Side-chain swaps in a nanobody against a bacterial nucleotidyltransferase domain protein

The target is a bacterial protein containing a polymerase beta nucleotidyltransferase domain, and the chain used here may be only one domain of it. The site is mostly helical, with a short stretch of strand, and it mixes exposed hydrophobic side chains with charged ones.

Target sequence: MSVTEPLKEISARYNLGAVYAFGSRATEVVSQVYGEATSPQFPESDVDIGVQPLPGHRLTAQERVRFSIELEDLLGVGRVDLVVLPEADPFLALDVIRGELLCCADADAQAEDELYVLRRAGDLAPYARERWQLILSGETR

Starting nanobody sequence: QLQLVESGGGLVQAGGSMRLSCAASRNVGNLFMGWHRQAPGKQRELVAKIFLDETDYADSVKGRFTISRDNTKNTVYLQMNSLKVEDTAVYYCAALGISTMEEYWGQGTQVTVSS

Predicted starting complex, target first:
Amino acid sequence: MSVTEPLKEISARYNLGAVYAFGSRATEVVSQVYGEATSPQFPESDVDIGVQPLPGHRLTAQERVRFSIELEDLLGVGRVDLVVLPEADPFLALDVIRGELLCCADADAQAEDELYVLRRAGDLAPYARERWQLILSGETR
Amino acid sequence: QLQLVESGGGLVQAGGSMRLSCAASRNVGNLFMGWHRQAPGKQRELVAKIFLDETDYADSVKGRFTISRDNTKNTVYLQMNSLKVEDTAVYYCAALGISTMEEYWGQGTQVTVSS
């Protein structure tokens, strides 16, 4: 049973541009969100969730608690460990975006946010764009 | 796991038009997307790619093919006009994670252009 629509509704209520699962359970969580999941292997352990607020928005401490509880209920997990991307150090932010994108409000804005994270983490954005020009081509002319 | 499914291929006469679609099973915001093709006895080659508002095309298809996307449907399109017999190939949708660099490929759709 897919929960993509409930997740989008929750994300919109908290003014989030993107929601990610990262860490060791990321693949399990994204499969669950899209209704592709088998039974969770570790149903009582924590899941790591990262969020990117929409421009000009931030989450209050109260909103972080409420959002985490809503996700715990939605995903059937004991605890959500929440990272807010603008507050994360560059390499934690990189770990988040290398996880699984669960939903986003605007795909183009989300892509630009990831390029920004790559730039912060040691100027990796030029490398990602160079790889785009090379990797889907087979021929680079 | 992310799945890419091509559709729209088939038989068409030279000079005709055809539109291919590539539906992704998940959000595509963090993916570079593109189309490749492989003709019998030839190596797979890039046809078109798209990221944000940036597009690029193989020289052999410029002016005839147009790549586009609809993010609300997680779908990328390839509009093929003025088709030639040499466009005959299996066409593959492909994606690359912008931060992970993981490659995803569809199973392909046959396009056959008869003279």

Residues are numbered sequentially along each chain, not by an antibody scheme. All structures and binding changes come from computational prediction, not from laboratory measurement. Each mutant is made from, and compared with, the best design so far, called the incumbent.

The mutant A94→V + S99→A is a poorer predicted binder than the start. In the binder's CDR3, A94 has no stable contact, while S99 hydrogen-bonds to the backbone of target I97 and, through its own backbone, to target R98. The mutant cannot be placed reliably, so its new contacts are unknown. Losing the serine hydroxyl is a plausible cost, though the valine may contribute.

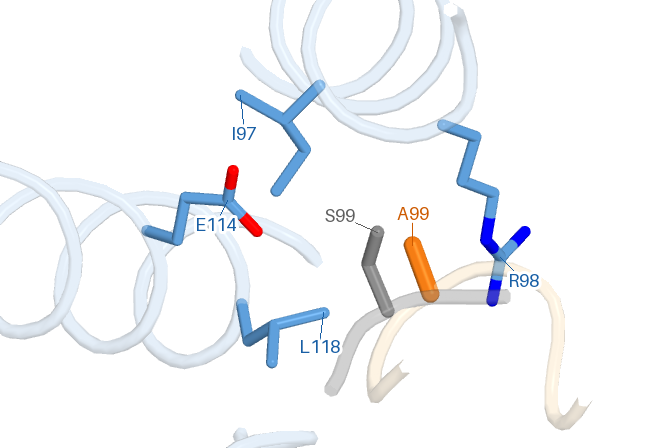
S99→A overlaid on the earlier pose near target I97, R98 and E114, with the old side chain gray, the new one orange and target residues blue. Dashes in these pictures mark polar contacts in a single prediction; the description keeps to bonds found in a majority of the models.

With F32→L + K49→V, predicted binding is weaker. Binder F32 rests against target A128 and W132, and binder K49 both touches that tryptophan and hydrogen-bonds to its backbone. No dependable complex emerges, but both swaps shrink side chains and may leave W132 less well covered.

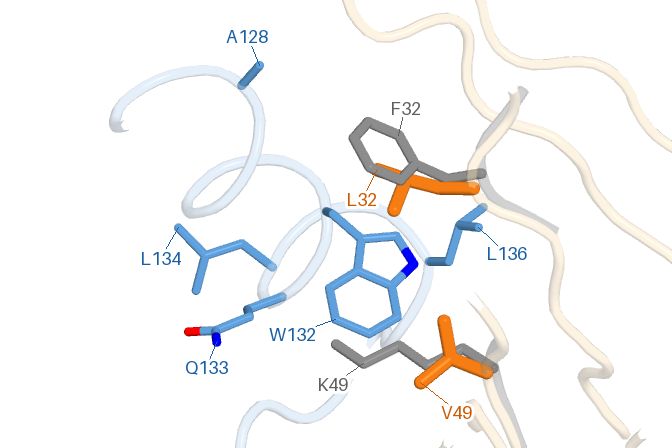
F32→L + K49→V overlaid on the earlier pose near target A128, W132 and L136.

L96→F + I98→L + E103→D is computed to be unfavorable. In the incumbent's CDR3, L96 meets target R131 and I135, I98 meets target E114, and E103 also reaches target I135. Each swap keeps its chemical class but alters shape or reach. With the mutant's position uncertain, none can be singled out.

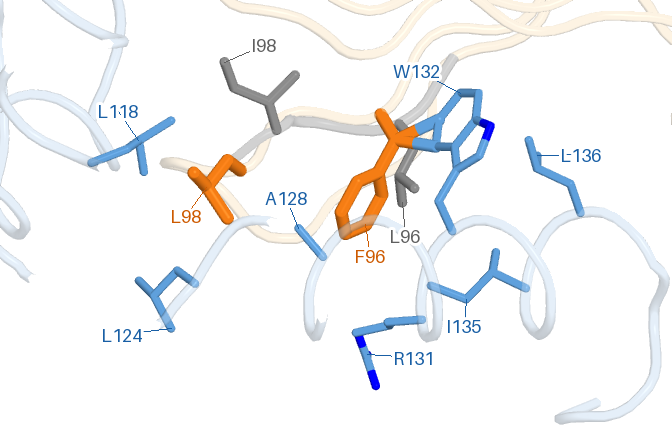
L96→F + I98→L beside target L118, R131, W132 and I135.

The mutant F32→L + L52→F is predicted to bind more weakly. It removes the ring next to target W132 and adds one in CDR2, where binder L52 lies against target D108 and E112. A larger nonpolar group may suit that acidic surface poorly, although there is no trustworthy pose to confirm it.

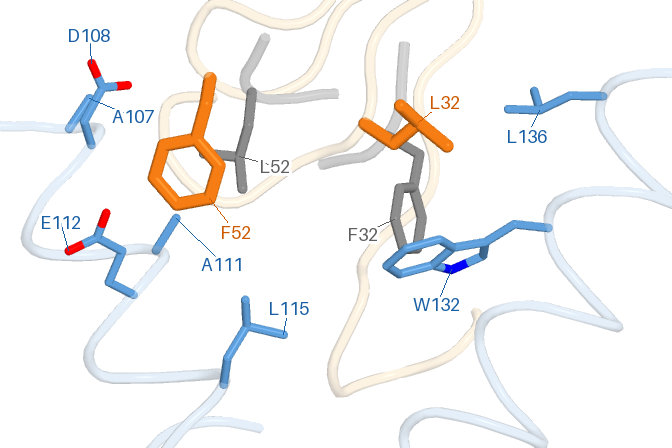
F32→L + L52→F beside target D108, E112 and W132.

N30→A + L31→Y + D56→S is a far better predicted binder and becomes the incumbent. Binder N30 touches target L101 and uses its backbone to hydrogen-bond to target Q110, whereas A30 sits against target A111, a pairing of small nonpolar groups. Binder positions 31 and 56 have no lasting target contact before or after.

Elsewhere, binder I98 now reaches target L115, and binder S99 gains a hydrogen bond to target E114. Binder N27 loses its hydrogen bonds to target Y34, and binder E54 its salt bridge to target R129. One reading is that a closer fit along the helix bearing A111 outweighs those polar losses, but the swaps at 31 and 56 could also help indirectly. All three carry forward.

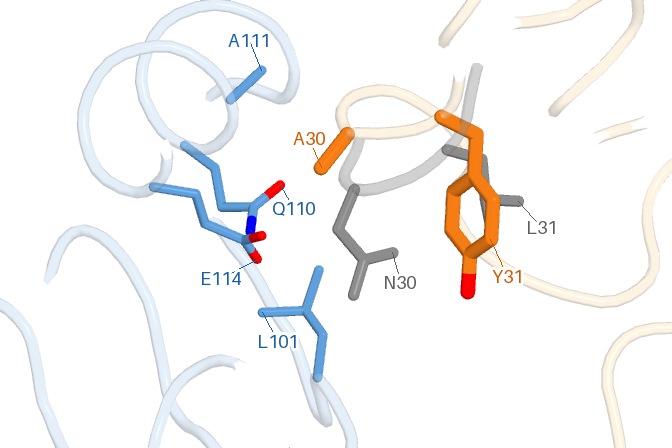
N30→A + L31→Y beside target L101, Q110, A111 and E114.

For F51→Y + A95→W, predicted binding is much weaker. Binder F51 lies on target L115, while binder A95 only grazes target L136. The mutant finds no settled placement. A hydroxyl could be costly beside leucine, and tryptophan may need more room than the base of CDR3 offers.

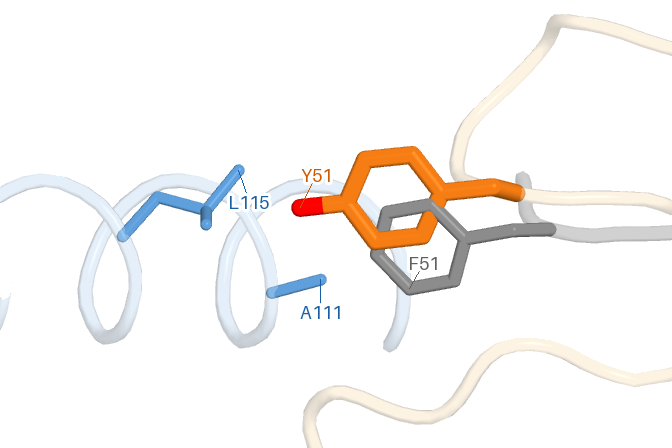
F51→Y beside target A111 and L115.

F32→L + L52→Y is computed to be strongly unfavorable. In this incumbent, F32 covers target W132 and L136, and L52 still meets target D108 and E112. Tyrosine can donate a hydrogen bond to a carboxylate, but no reliable complex shows it doing so. Added bulk at 52 and the lost ring at 32 both remain suspects.

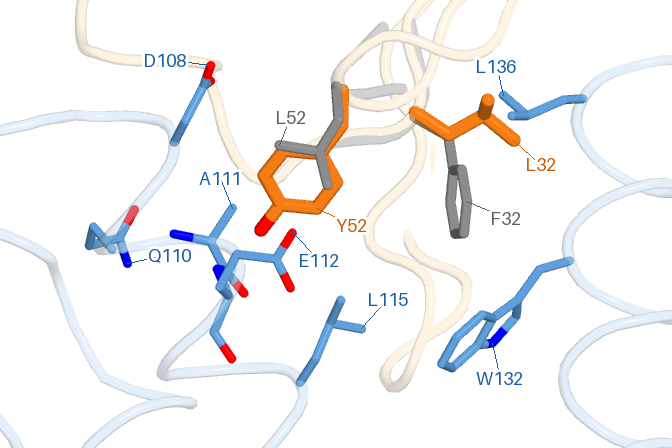
F32→L + L52→Y overlaid on the earlier pose near target D108, E112, W132 and L136.

The mutant R26→T + F32→M + L52→H is a far poorer predicted binder. Binder R26 lies along target V30 and Y34 and forms a salt bridge with target E36. Threonine has neither that length nor that charge. The new contacts are unresolved, and replacing the nonpolar F32 and L52 may matter as much.

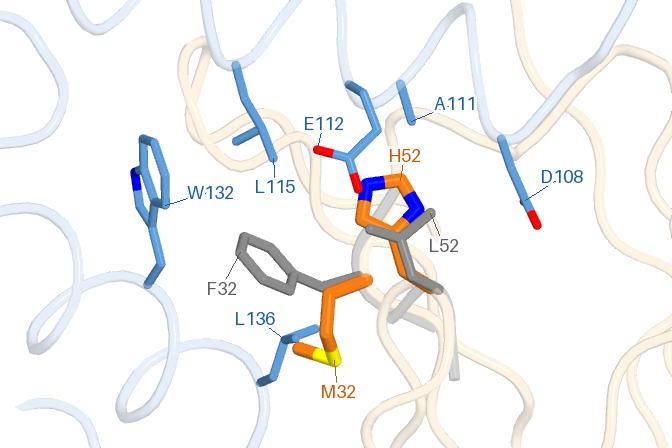
F32→M + L52→H overlaid on the earlier pose near target D108, E112 and W132.

R26→K + G29→V + I98→P is predicted to bind much more weakly. Lysine keeps the charge that faces target E36, yet the mutant has no clear docking position. Valine may crowd the spot where binder G29 skims target A107 and A111. Proline may distort CDR3 where binder I98 fits against target E114, L115 and L118.

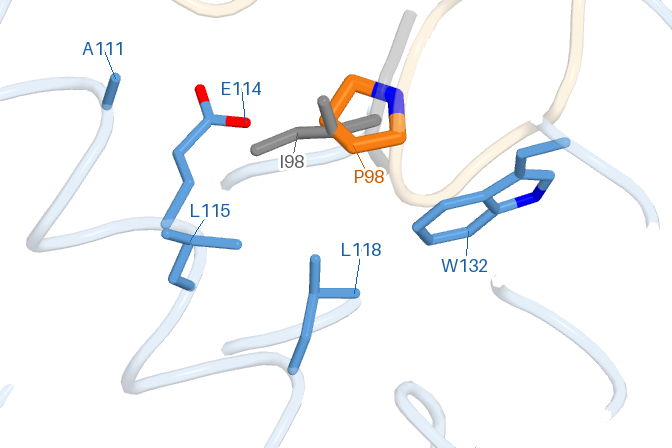
I98→P overlaid on the earlier pose near target E114, L115 and L118.

With R26→H + S99→I, predicted binding is far weaker. Histidine, shorter and mostly neutral, is a doubtful partner for target E36. Isoleucine lacks the hydroxyl that lets binder S99 bond to target E114 and the backbone of target I97. Either loss could be responsible, since the new arrangement is uncertain.

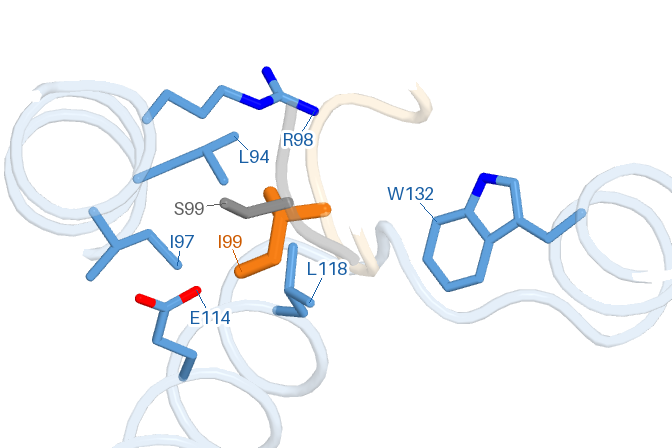
S99→I overlaid on the earlier pose near target I97, R98 and E114.

R26→G + N27→K + F51→M is a much poorer predicted binder. It deletes the side chain paired with target E36, adds a charge where binder N27 touches target L101, and removes the ring lying on target L115. Each is a possible cost, and no convincing pose separates them.

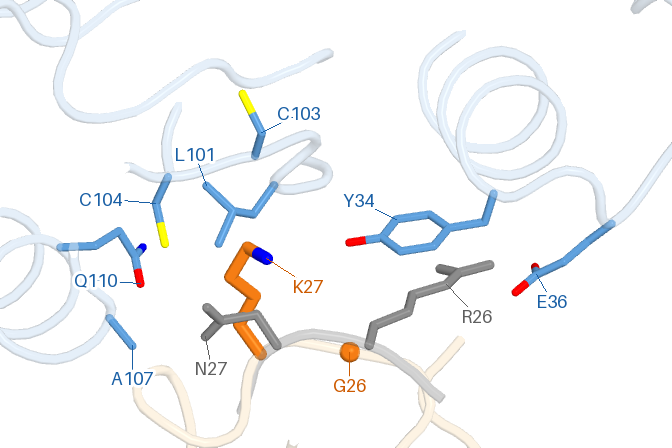
R26→G + N27→K overlaid on the earlier pose near target Y34, E36 and L101.

The mutant L96→F + E102→Q is computed to be highly unfavorable. Binder L96 nestles among target W132, I135 and L136, whereas binder E102 has no persistent partner. The complex is poorly defined after the swaps. A rigid ring may fit that patch less well than leucine, though the lost charge could also matter.

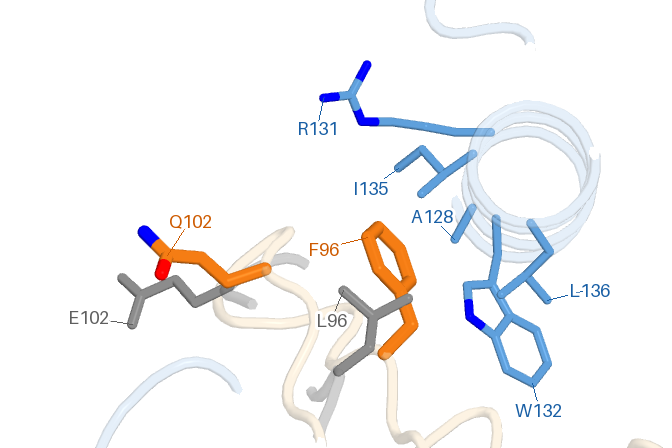
L96→F + E102→Q shown with target W132, I135 and L136.

L52→Y + S99→Y is predicted to bind far more weakly. Tyrosine retains a hydroxyl at binder position 99 but holds it much farther out, probably beyond the geometry serine uses with target I97 and E114. The other ring adds bulk by target D108 and E112. The prediction gives no firm placement for either.

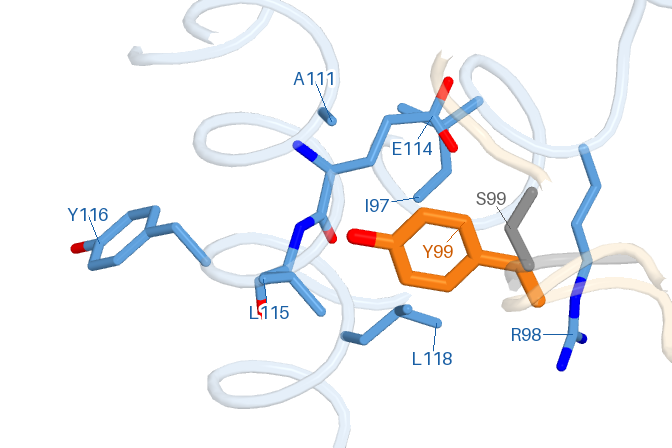
S99→Y overlaid on the earlier pose near target I97, R98 and E114.

For N27→W + L96→Y, predicted binding is much weaker. Large aromatics replace the residues that meet target L101 on the strand and target W132, I135 and L136 near the chain's end. Crowding is a reasonable guess, without a reliable structure to check it.

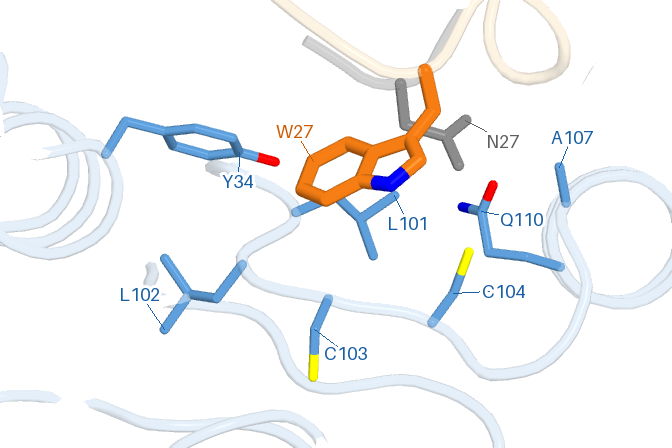
N27→W overlaid on the earlier pose near target Y34, L101 and Q110.

L96→F + I98→L is a far poorer predicted binder. The swaps reshape CDR3 where it meets both the target W132 patch and target L115 and L118, and the binding mode becomes uncertain. Every mutant so far with an aromatic at binder position 96 has lost, which casts suspicion on the ring without isolating it.

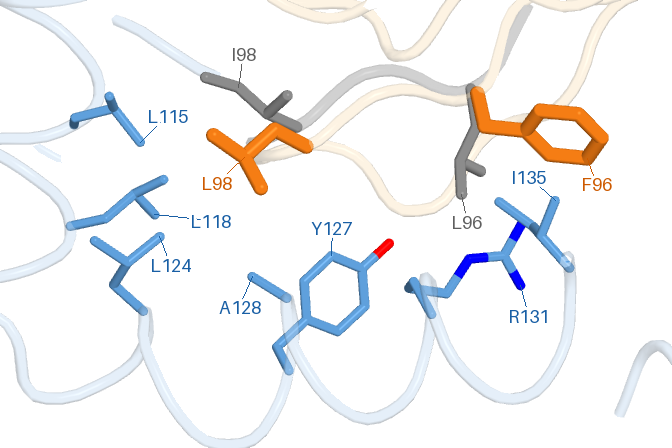
L96→F + I98→L beside target L115, L118, R131 and I135.

The mutant A30→S + I98→L is computed to be strongly unfavorable. Binder S30 still touches target A111, which binder L52 now reaches too. Binder L98 keeps isoleucine's contacts with target L115 and L118 but not E114, and binder S99 loses its hydrogen bond to that glutamate. A hydroxyl may be unwelcome against A111, but these modest changes do not readily explain so large a drop.

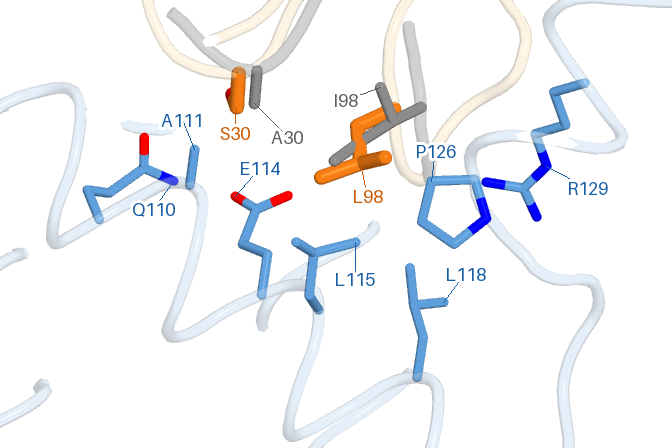
A30→S + I98→L beside target A111, E114, L115 and L118.

The mutant G97→R + I98→L is predicted to bind more tightly and becomes the incumbent. Binder G97 has no consistent contact, whereas R97 hydrogen-bonds to the backbone of target I97 and G99. Arginine's long side chain is well suited to reaching carbonyl oxygens. Binder L98 again meets target L115 and L118, and binder S99 gains packing against target R98. The hydrogen bonds from binder S99 to target E114 and from binder H36 to the backbone of target L136 are lost. Because I98→L also appears in losing mutants, arginine is the likelier source of the gain, though it is never tested alone.

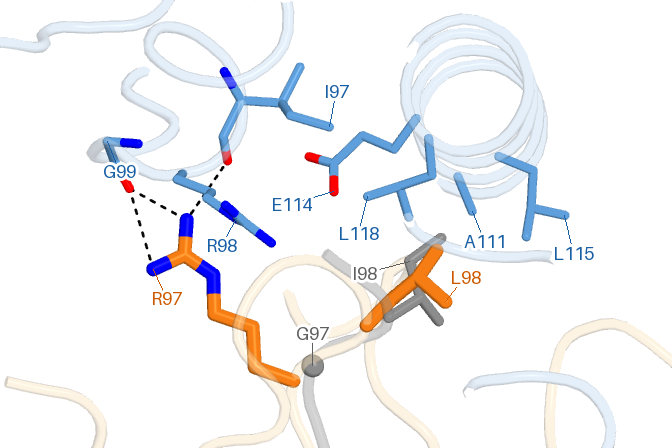
G97→R + I98→L beside target I97, G99, L115 and L118.

The best design overall carries N30→A + L31→Y + D56→S + G97→R + I98→L. It is a far better predicted binder than the start, and its interface is modelled with confidence.

Final nanobody sequence: QLQLVESGGGLVQAGGSMRLSCAASRNVGAYFMGWHRQAPGKQRELVAKIFLDETSYADSVKGRFTISRDNTKNTVYLQMNSLKVEDTAVYYCAALRLSTMEEYWGQGTQVTVSS

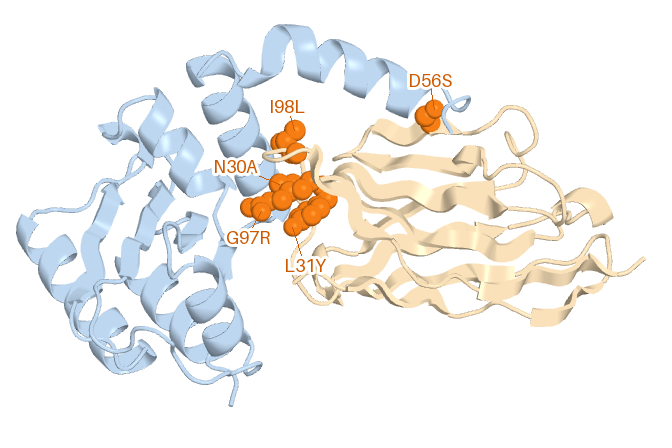
The final complex, with the target pale blue, the binder pale orange and the side chains that differ from the start as orange spheres.

The predictions favor a binder that combines nonpolar packing with well-placed polar anchors, although grouped swaps make each position's preference an inference. Along target A111, L115 and L118, they favor a small alanine at binder position 30, phenylalanine at 51 and a branched aliphatic residue at 98. Binder F32 supplies a ring against target W132 and I135. Facing target residues 97 to 99, they favor a long hydrogen-bond donor, binder R97, together with a short one, binder S99. Acidic target residues are met by arginines, with binder R26 pairing with target E36 and E100, and the binder's framework R69 with target D108.

The predictions disfavor mutants that replace binder R26, F32, F51 or S99, put rings at binder positions 52 or 96, or introduce proline at 98. They do not reward keeping every hydrogen bond, since both improvements give some up while gaining contacts elsewhere.